How does a protein grip a surface made mostly of β-strands? This site on a Chlorophyta ferroxidase mixes valines, prolines and a tryptophan with polar side chains and exposed backbone, so a binder has to cover nonpolar patches while satisfying the hydrogen-bonding groups beside them. Our binder is a nanobody, with substitutions chosen by a script. Every structure and binding effect here is computed, and none is measured.

Target sequence: MESVSEKMEAYVEENDVEGGDVEYSQGVLTVRLGPKGTFVVNKQTPNRQIWLSSPVSGPFRFDFASGRWVYHRDGRDLVRQLEEEVGGLVGAPLRLD

Starting nanobody: QVQLQESGGGLVQAGGSLRLSCAASGSSSRVLFRGWYRQAPGKQRELLASINIDGNTFYADSVKDRFTISRDNAKNTVYLQINSLKPEDTAVYYCNSVELDDSGDTDEYWGQGTQVTVSS

The two are predicted to dock like this:
């Protein structure tokens, strides 16, 4: 989560995203893209999950499996989903790993 | 400690509208998002709409052009306007709240539900 936060901050700054702000506090990562919306990523420790609230695709719950955070329905990786959705909204490639 | 109370359900004719309300008490200042779900008999609970900490909204495709989520932060209340109702919208409608607790972990709270019944 901290590595994702750092890379997200660099990306928002490098692309001069209007209204862009990245905050990581108390296990909650907030990625604000101004008028394009806000992503919220938080830990849910009792279930060993990370939850995503996406302005593009809504809420998801990712389980930890084999060193990755995966969505049980289709196996989608949390990191890849963030790359695709944030990159799509900003219009520039995003890499988080 | 957080308590959610849904209201606004009832019996309505097809093509009609209802406005559902979800009032919260005991909520923390760290609400990450709130959502509206429904569950028809014999079916799984499905997400309809959500609103996050910054007011961004999401809608399931099945309801995207008929349902509207909104909120009133002063009343700690979230609303779901449900229009052009069809008999297949008959279900118990639930709200939830996802909040950061004092220990820095995430908790999920659910209301008891409100019945919406759509007759032809």
């Amino acid at each position: 989560m901290e590595s994702v936060s750092e890379k997200m901050e660099a990306y928002v700054e490098e692309n001069d995203v209007e209204g862009g702000d990245v905050e990581y506090s108390q296990g909650v990562l907030t990625v604000r893209l101004g008028p394009k919306g806000t992503f919220v990523v938080n830990k849910q420790t009792p279930n060993r999950q990370i939850w995503l609230s996406s302005p593009v695709s809504g809420p998801f719950r990712f389980d930890f499996a084999s060193g990755r955070w995966v969505y049980h329905r289709d196996g989608r990786d949390l990191v890849r989903q963030l790359e695709e959705e944030v990159g799509g909204l900003v219009g520039a490639p995003l890499r988080l790993d | 400690q957080v308590q959610l109370q849904e209201s606004g359900g009832g019996l309505v004719q097809a093509g009609g509208s209802l406005r559902l309300s979800c009032a919260a008490s005991g909520s923390s200042s760290r609400v990450l998002f709130r959502g509206w779900y429904r569950q028809a008999p014999g079916k799984q609970r499905e997400l309809l709409a959500s609103i996050n900490i910054d007011g961004n909204t999401f809608y399931a495709d099945s309801v995207k052009d008929r349902f509207t989520i909104s909120r009133d932060n002063a009343k700690n209340t979230v609303y779901l306007q449900i229009n052009s109702l069809k008999p297949e919208d008959t279900a118990v409608y639930y709200c939830n709240s996802v909040e950061l607790d004092d220990s820095g972990d995430t908790d999920e709270y659910w209301g008891q539900g409100t019945q919406v019944t759509v007759s032809s």

Numbering is sequential along each chain, with no antibody scheme. Initially, the nanobody's CDR2 loop meets target R32 and T38, CDR1 touches target V28, N42 and P59, and CDR3 lies around target N42 and W51. Each variant is built on the running best, beginning with this design.

Let's talk about D54F/D105E/T106I, which is predicted to hurt binding badly. In CDR2, D54 forms a salt bridge with target R32 and a hydrogen bond with target T38. In CDR3, D105 and T106 hydrogen-bond to target T45 and N42, respectively. Phenylalanine and isoleucine side chains cannot make such bonds, a plausible cost, though the variant cannot be placed reliably.

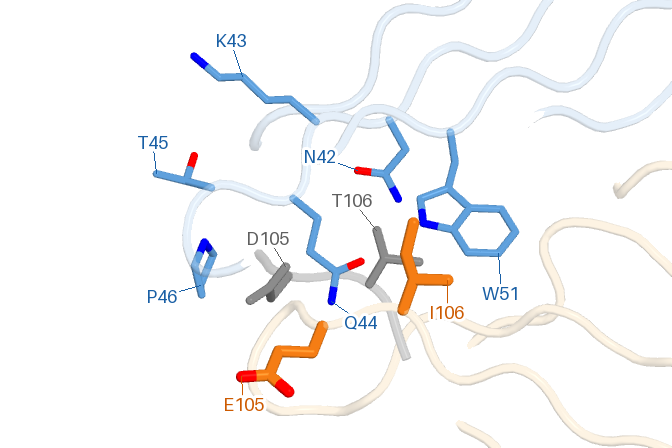
T106I and D105E near target N42, Q44, T45 and W51, with old side chains gray, new ones orange and target residues blue. In every panel, a dashed line is a polar contact in that particular model; the text goes by what most predictions agree on, which may be fewer bonds.

With I53L/D54W/N56W, the modelled binder appears to bind far less tightly. I53 only grazes target V40, but D54 and N56 both hydrogen-bond to target T38. No dependable structure emerges; two tryptophans may crowd this polar patch, and the charge facing target R32 is gone.

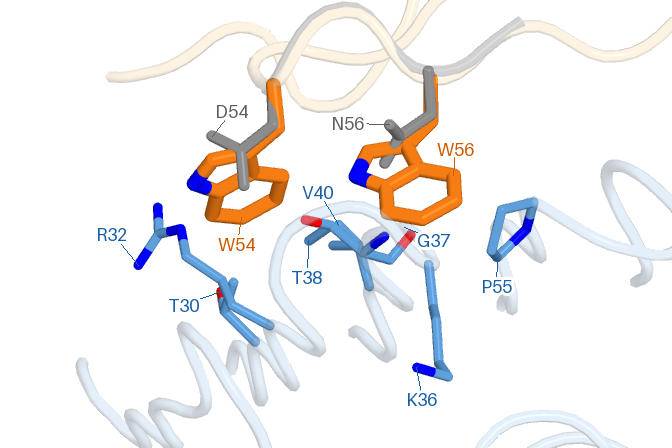
N56W and D54W, overlaid on the earlier pose, near target R32, G37 and T38.

The G104F/E108V variant, set against the running best, is a weaker predicted binder. In CDR3, G104 hardly reaches target Q26, while E108 rests on target W51 and pairs with target R61. Valine forfeits that salt bridge, but the placement is uncertain and we cannot blame either substitution alone.

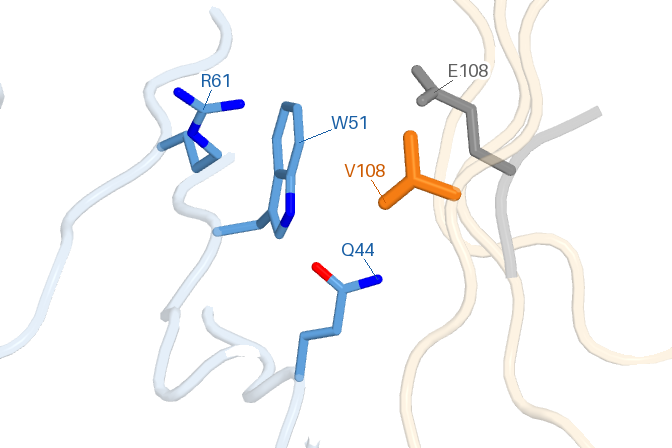
E108V beside target Q44, W51 and R61.

L32F/N52S is a predicted loss for binding. L32 in CDR1 lies against target V28 and N42, and N52 in CDR2 hydrogen-bonds to the backbone of target T38. Serine may be too short for that bond, or phenylalanine too bulky for its spot; no trustworthy pose settles the matter.

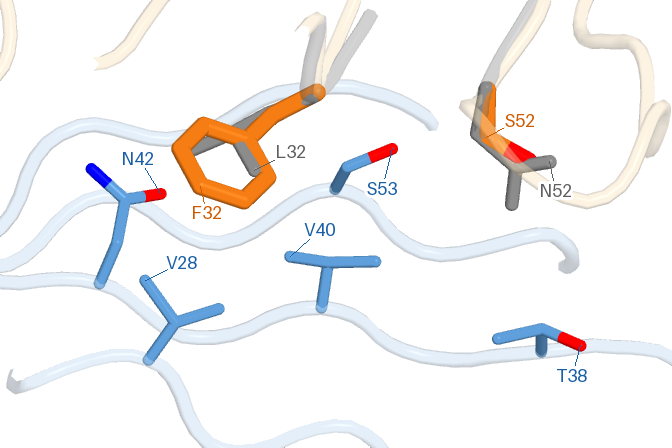
L32F and N52S, overlaid on the earlier pose, near target V28, T38 and N42.

If the binder carries D54Y/L100Q/D105L, it is expected to bind much less strongly. It gives up the aspartates that engage target R32 and T45, while CDR3's L100, which covers target Q26 and V28, turns polar. The new contacts are unresolved, but notice that every variant lacking D54 has fared badly.

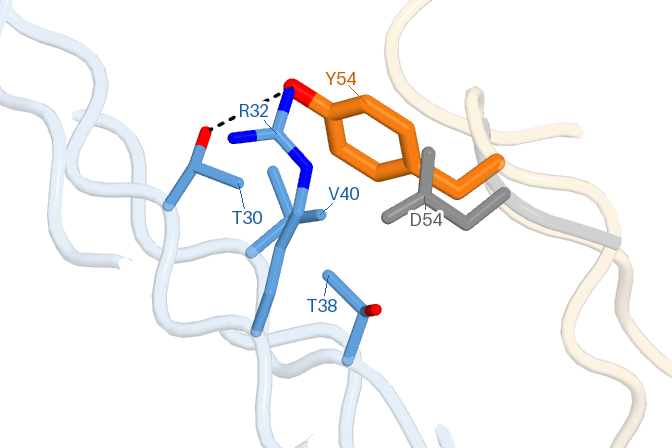
D54Y beside target R32, T38 and V40.

Under N52D/D105Y, interaction with the target is predicted to be strongly favored, and this becomes the running best. D52 keeps the bond to the backbone of target T38. Y105 trades hydrogen bonds with target T45 for contact with target Q44, whose flat amide can suit an aromatic ring. The whole binder also shifts: L32 moves onto target V40 and S53, F33 reaches target S54, and framework L47 leaves target P59. The gain may reflect this reseating as much as either side chain.

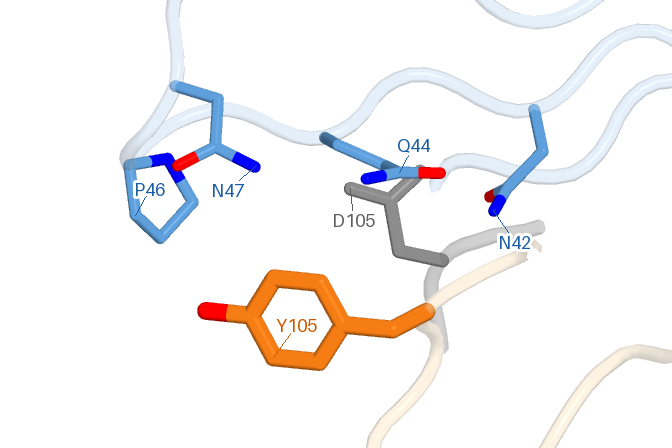
D105Y near target Q44, P46 and N47, with the old binder overlaid on the new pose.

Let's talk about L32K/D52L, which sharply reduces predicted binding. L32 offers a nonpolar surface to target V40, and D52 a polar partner to the backbone of target T38. The substitutions invert both characters, probably mismatching both sites, although the resulting geometry is unclear.

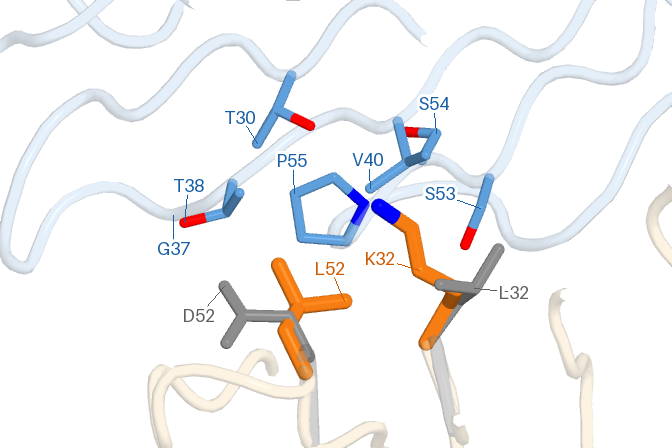
D52L and L32K, overlaid on the earlier pose, near target T38, V40 and S53.

With V98E/T106I, the binder is computed to hold the target far less tightly. V98 in CDR3 sits against target W51 and P59, where burying a charge would likely be costly. Isoleucine also removes the T106 hydroxyl, a hydrogen-bond partner for target N42. Both explanations are inferences, since the variant has no reliable pose.

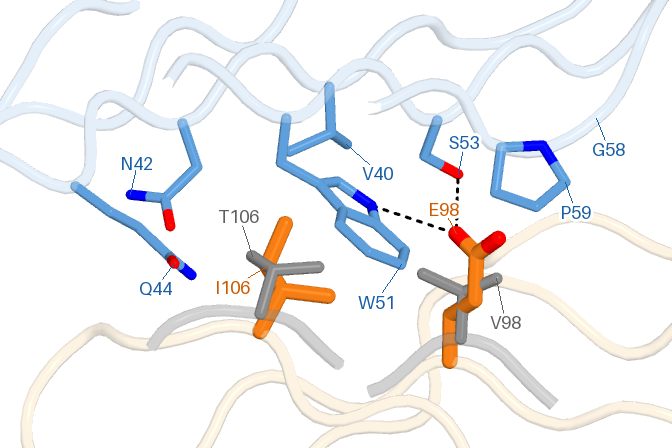
T106I and V98E among target N42, Q44, W51 and P59.

The D52L/I53L variant, set against the running best, is a much weaker predicted binder. I53 now leans on target T38 and V40, and leucine changes its shape. The complex is too uncertain to inspect, but leucine at binder position 52 again offers no side-chain partner for the target backbone.

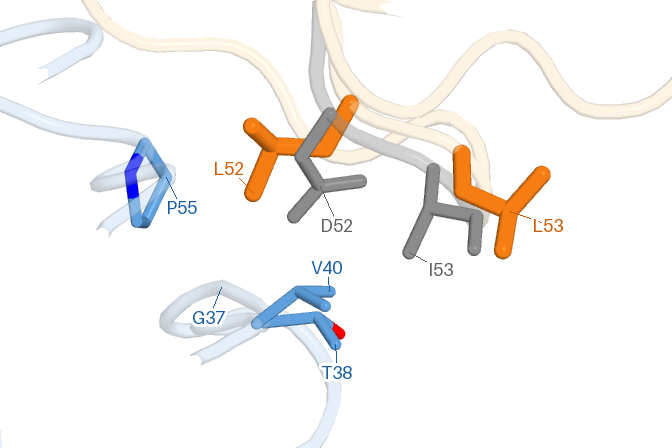
D52L and I53L, overlaid on the earlier pose, near target G37, T38 and V40.

G104F/T106P is a loss for modelled binding. The backbone at binder position 104 keeps its bond to target N42 and adds one to target Q44. P106 touches target N42, Q44 and W51, but lacks threonine's hydrogen bonds, having neither a hydroxyl nor a backbone NH. That may explain the loss, along with I53 slipping off target V40.

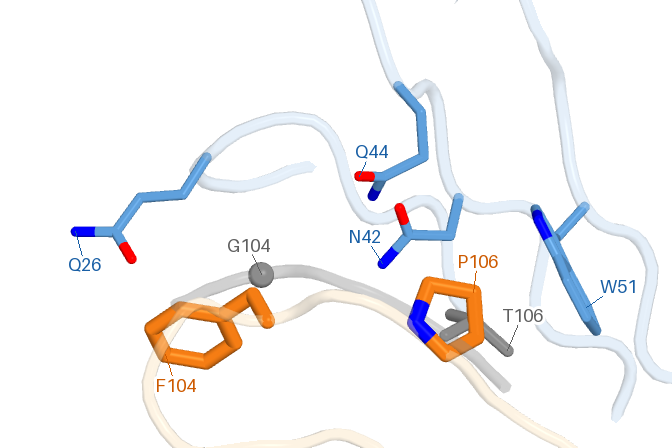
T106P and G104F beside target Q26, N42, Q44 and W51.

If we introduce F58V/V98T, the binder is expected to bind far less strongly. F58 in CDR2 covers target P55 and V56, and V98 meets target W51 and P59. Shrinking one and making the other polar probably weakens hydrophobic contact, though the variant's position remains in doubt.

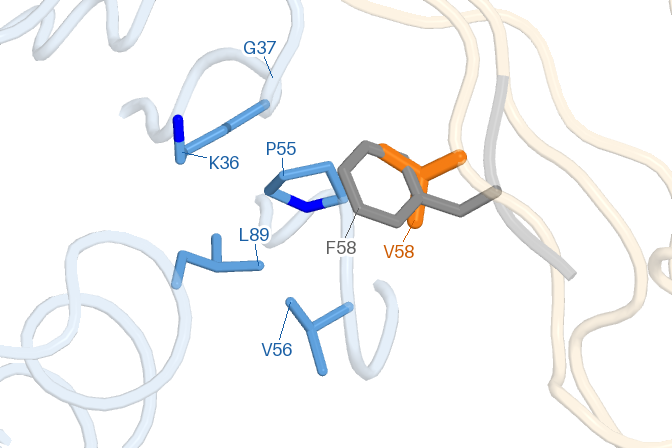
F58V near target P55 and V56.

Under L32Y/Y105D, interaction is predicted to be disfavored. Y32 retains leucine's contact with target V40 but loses target S53, and I53 leaves target V40. D105 still touches target Q44, though aspartate offers less surface than tyrosine, and its original bonds to target T45 do not return.

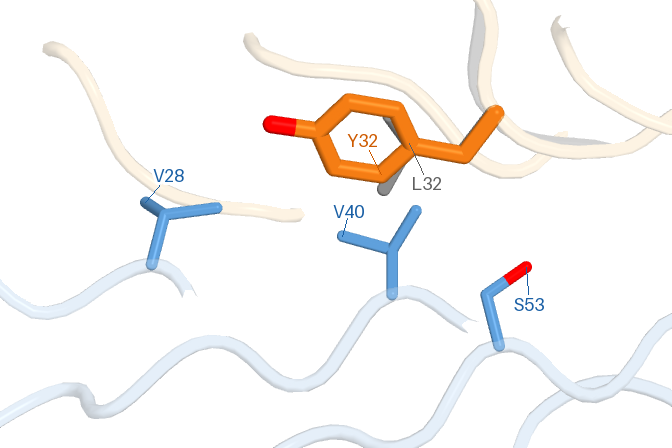
L32Y beside target V28, V40 and S53.

Let's talk about G104F/T106M, which helps predicted binding and becomes the running best. F104 lies against target Q26 and keeps its backbone bond to target N42. Where threonine rested on target W51, methionine spreads across target V40, V41, N42, W51, L52 and S53, while its backbone bonds to target N42 and Q44. E108 regains its salt bridge to target R61, although I53 loses target V40. Compare G104F/T106P: only position 106 differs, so methionine accounts for the gap between these variants, plausibly by combining flexible nonpolar reach with an intact backbone NH.

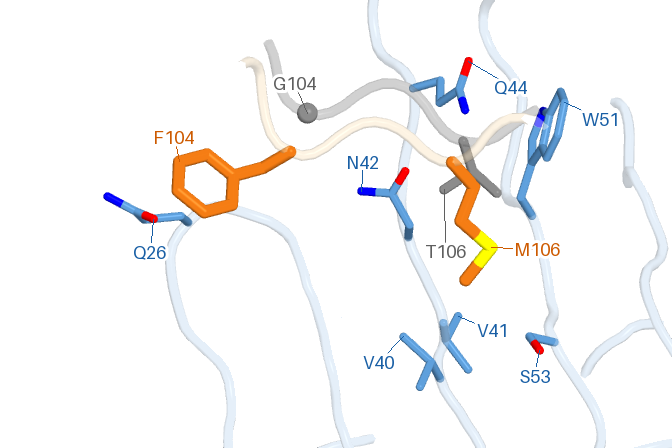
T106M and G104F among target Q26, V40, N42, W51 and S53.

With V98A/D107E, the modelled binder appears to bind less tightly. A98 still contacts target P59, and CDR3 position 107 only brushes target W51 before and after. F33 gains target P59 and F104 gains target V28, while E108 loses its salt bridge. These mixed changes do not clearly explain the result.

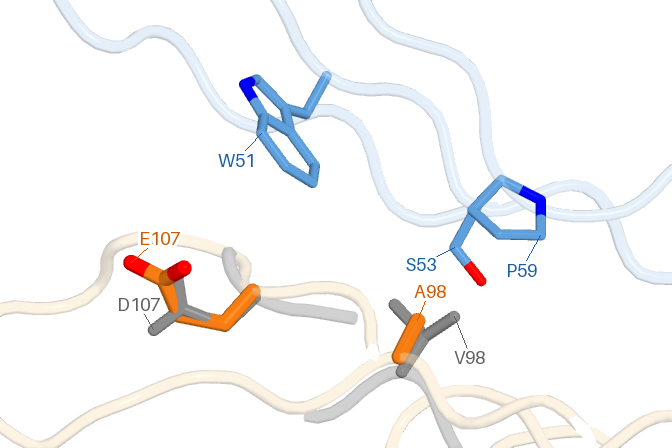
V98A and D107E near target W51, S53 and P59.

The D52Y/M106V variant, set against the running best, is a far weaker predicted binder. Valine probably cannot span target V40 to W51 as methionine does, and tyrosine may not fit where D52 bonds to target T38. No convincing pose is available to check either idea.

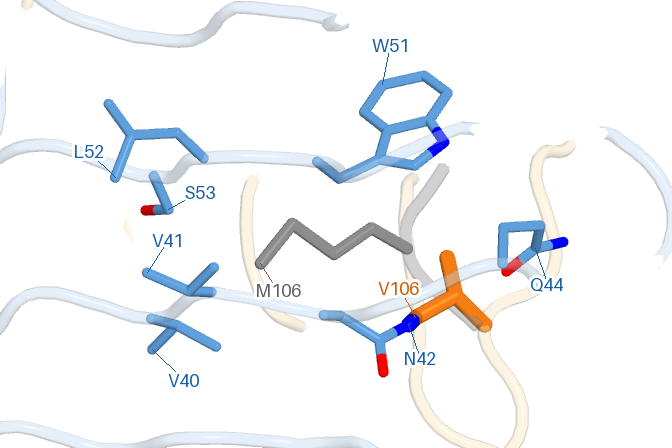
M106V among target V40, N42, W51 and S53.

V98L/F104G is a computed loss for binding. L98 adds target W51 and S53 to valine's contact with target P59, but G104 gives up target Q26. M106 loses target S53 and its backbone bond to target N42, and the E108 salt bridge breaks. Leucine may compete with methionine for space, so extra contact at one position need not improve the whole.

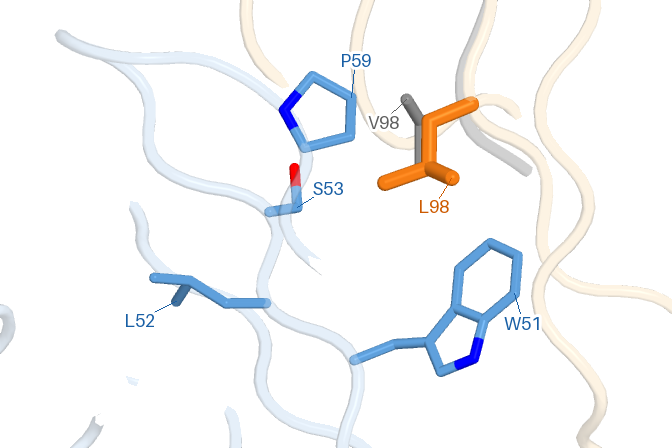
V98L beside target W51, S53 and P59.

If the binder carries L32I/V98A/E108V, it is expected to bind more strongly, and all three substitutions are kept. I32 holds target V40 but releases target S53, and A98 withdraws to the edge of target P59. V108 exchanges the salt bridge with target R61 for nonpolar contact with target W51 and P59. F33 also gains target P59, and I53 recovers target V40. V98A and E108V each appeared in a losing variant, so context seems to matter: perhaps alanine leaves room for V108, though nothing isolates that pairing.

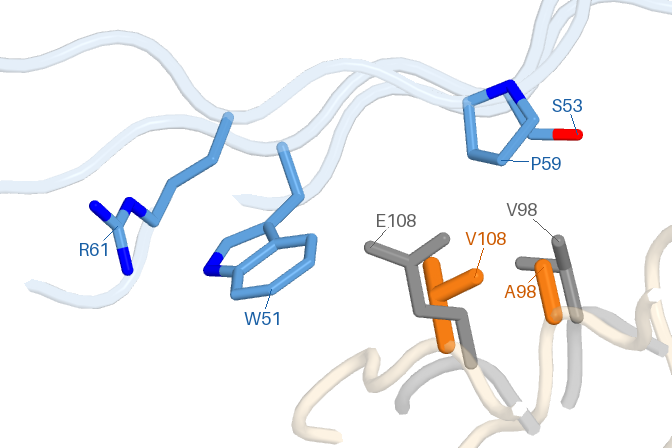
E108V and V98A near target W51, P59 and R61.

The overall best is therefore L32I/N52D/V98A/G104F/D105Y/T106M/E108V, which has a confidently modelled interface and far better predicted binding than the start.

Final sequence: QVQLQESGGGLVQAGGSLRLSCAASGSSSRVIFRGWYRQAPGKQRELLASIDIDGNTFYADSVKDRFTISRDNAKNTVYLQINSLKPEDTAVYYCNSAELDDSFYMDVYWGQGTQVTVSS

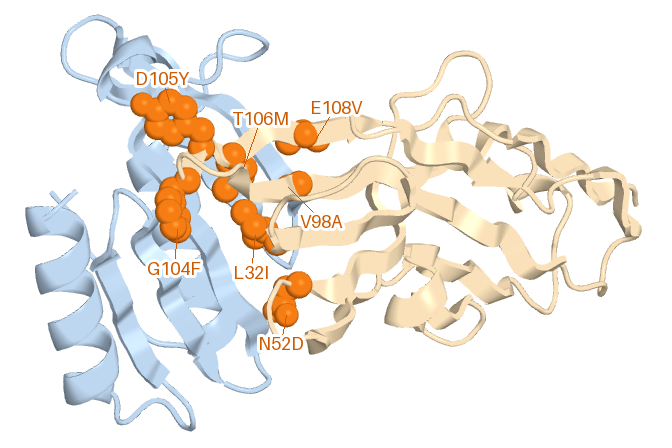
The final complex, with the target pale blue, the binder pale orange and side chains that differ from the start as orange spheres.

What does this target want? Around target R32 and T38, the predictions favor compact polar CDR2 residues: D52 and N56 for backbone hydrogen bonds, and D54 for the salt bridge. Across target V40, W51 and P59, they favor nonpolar side chains that fit together: leucine or isoleucine at binder position 32, a long flexible M106 with its backbone free to bond, and a small A98 alongside V108. The aromatics F33, F58, F104 and Y105 cover target P59, V56, Q26 and Q44, respectively. Because substitutions came in groups, the warnings are tentative, but the predictions argue against bulky or hydrophobic replacements at binder positions 52 and 54, charge or aromatic bulk at 32, polarity at 98, and proline, valine or isoleucine at 106.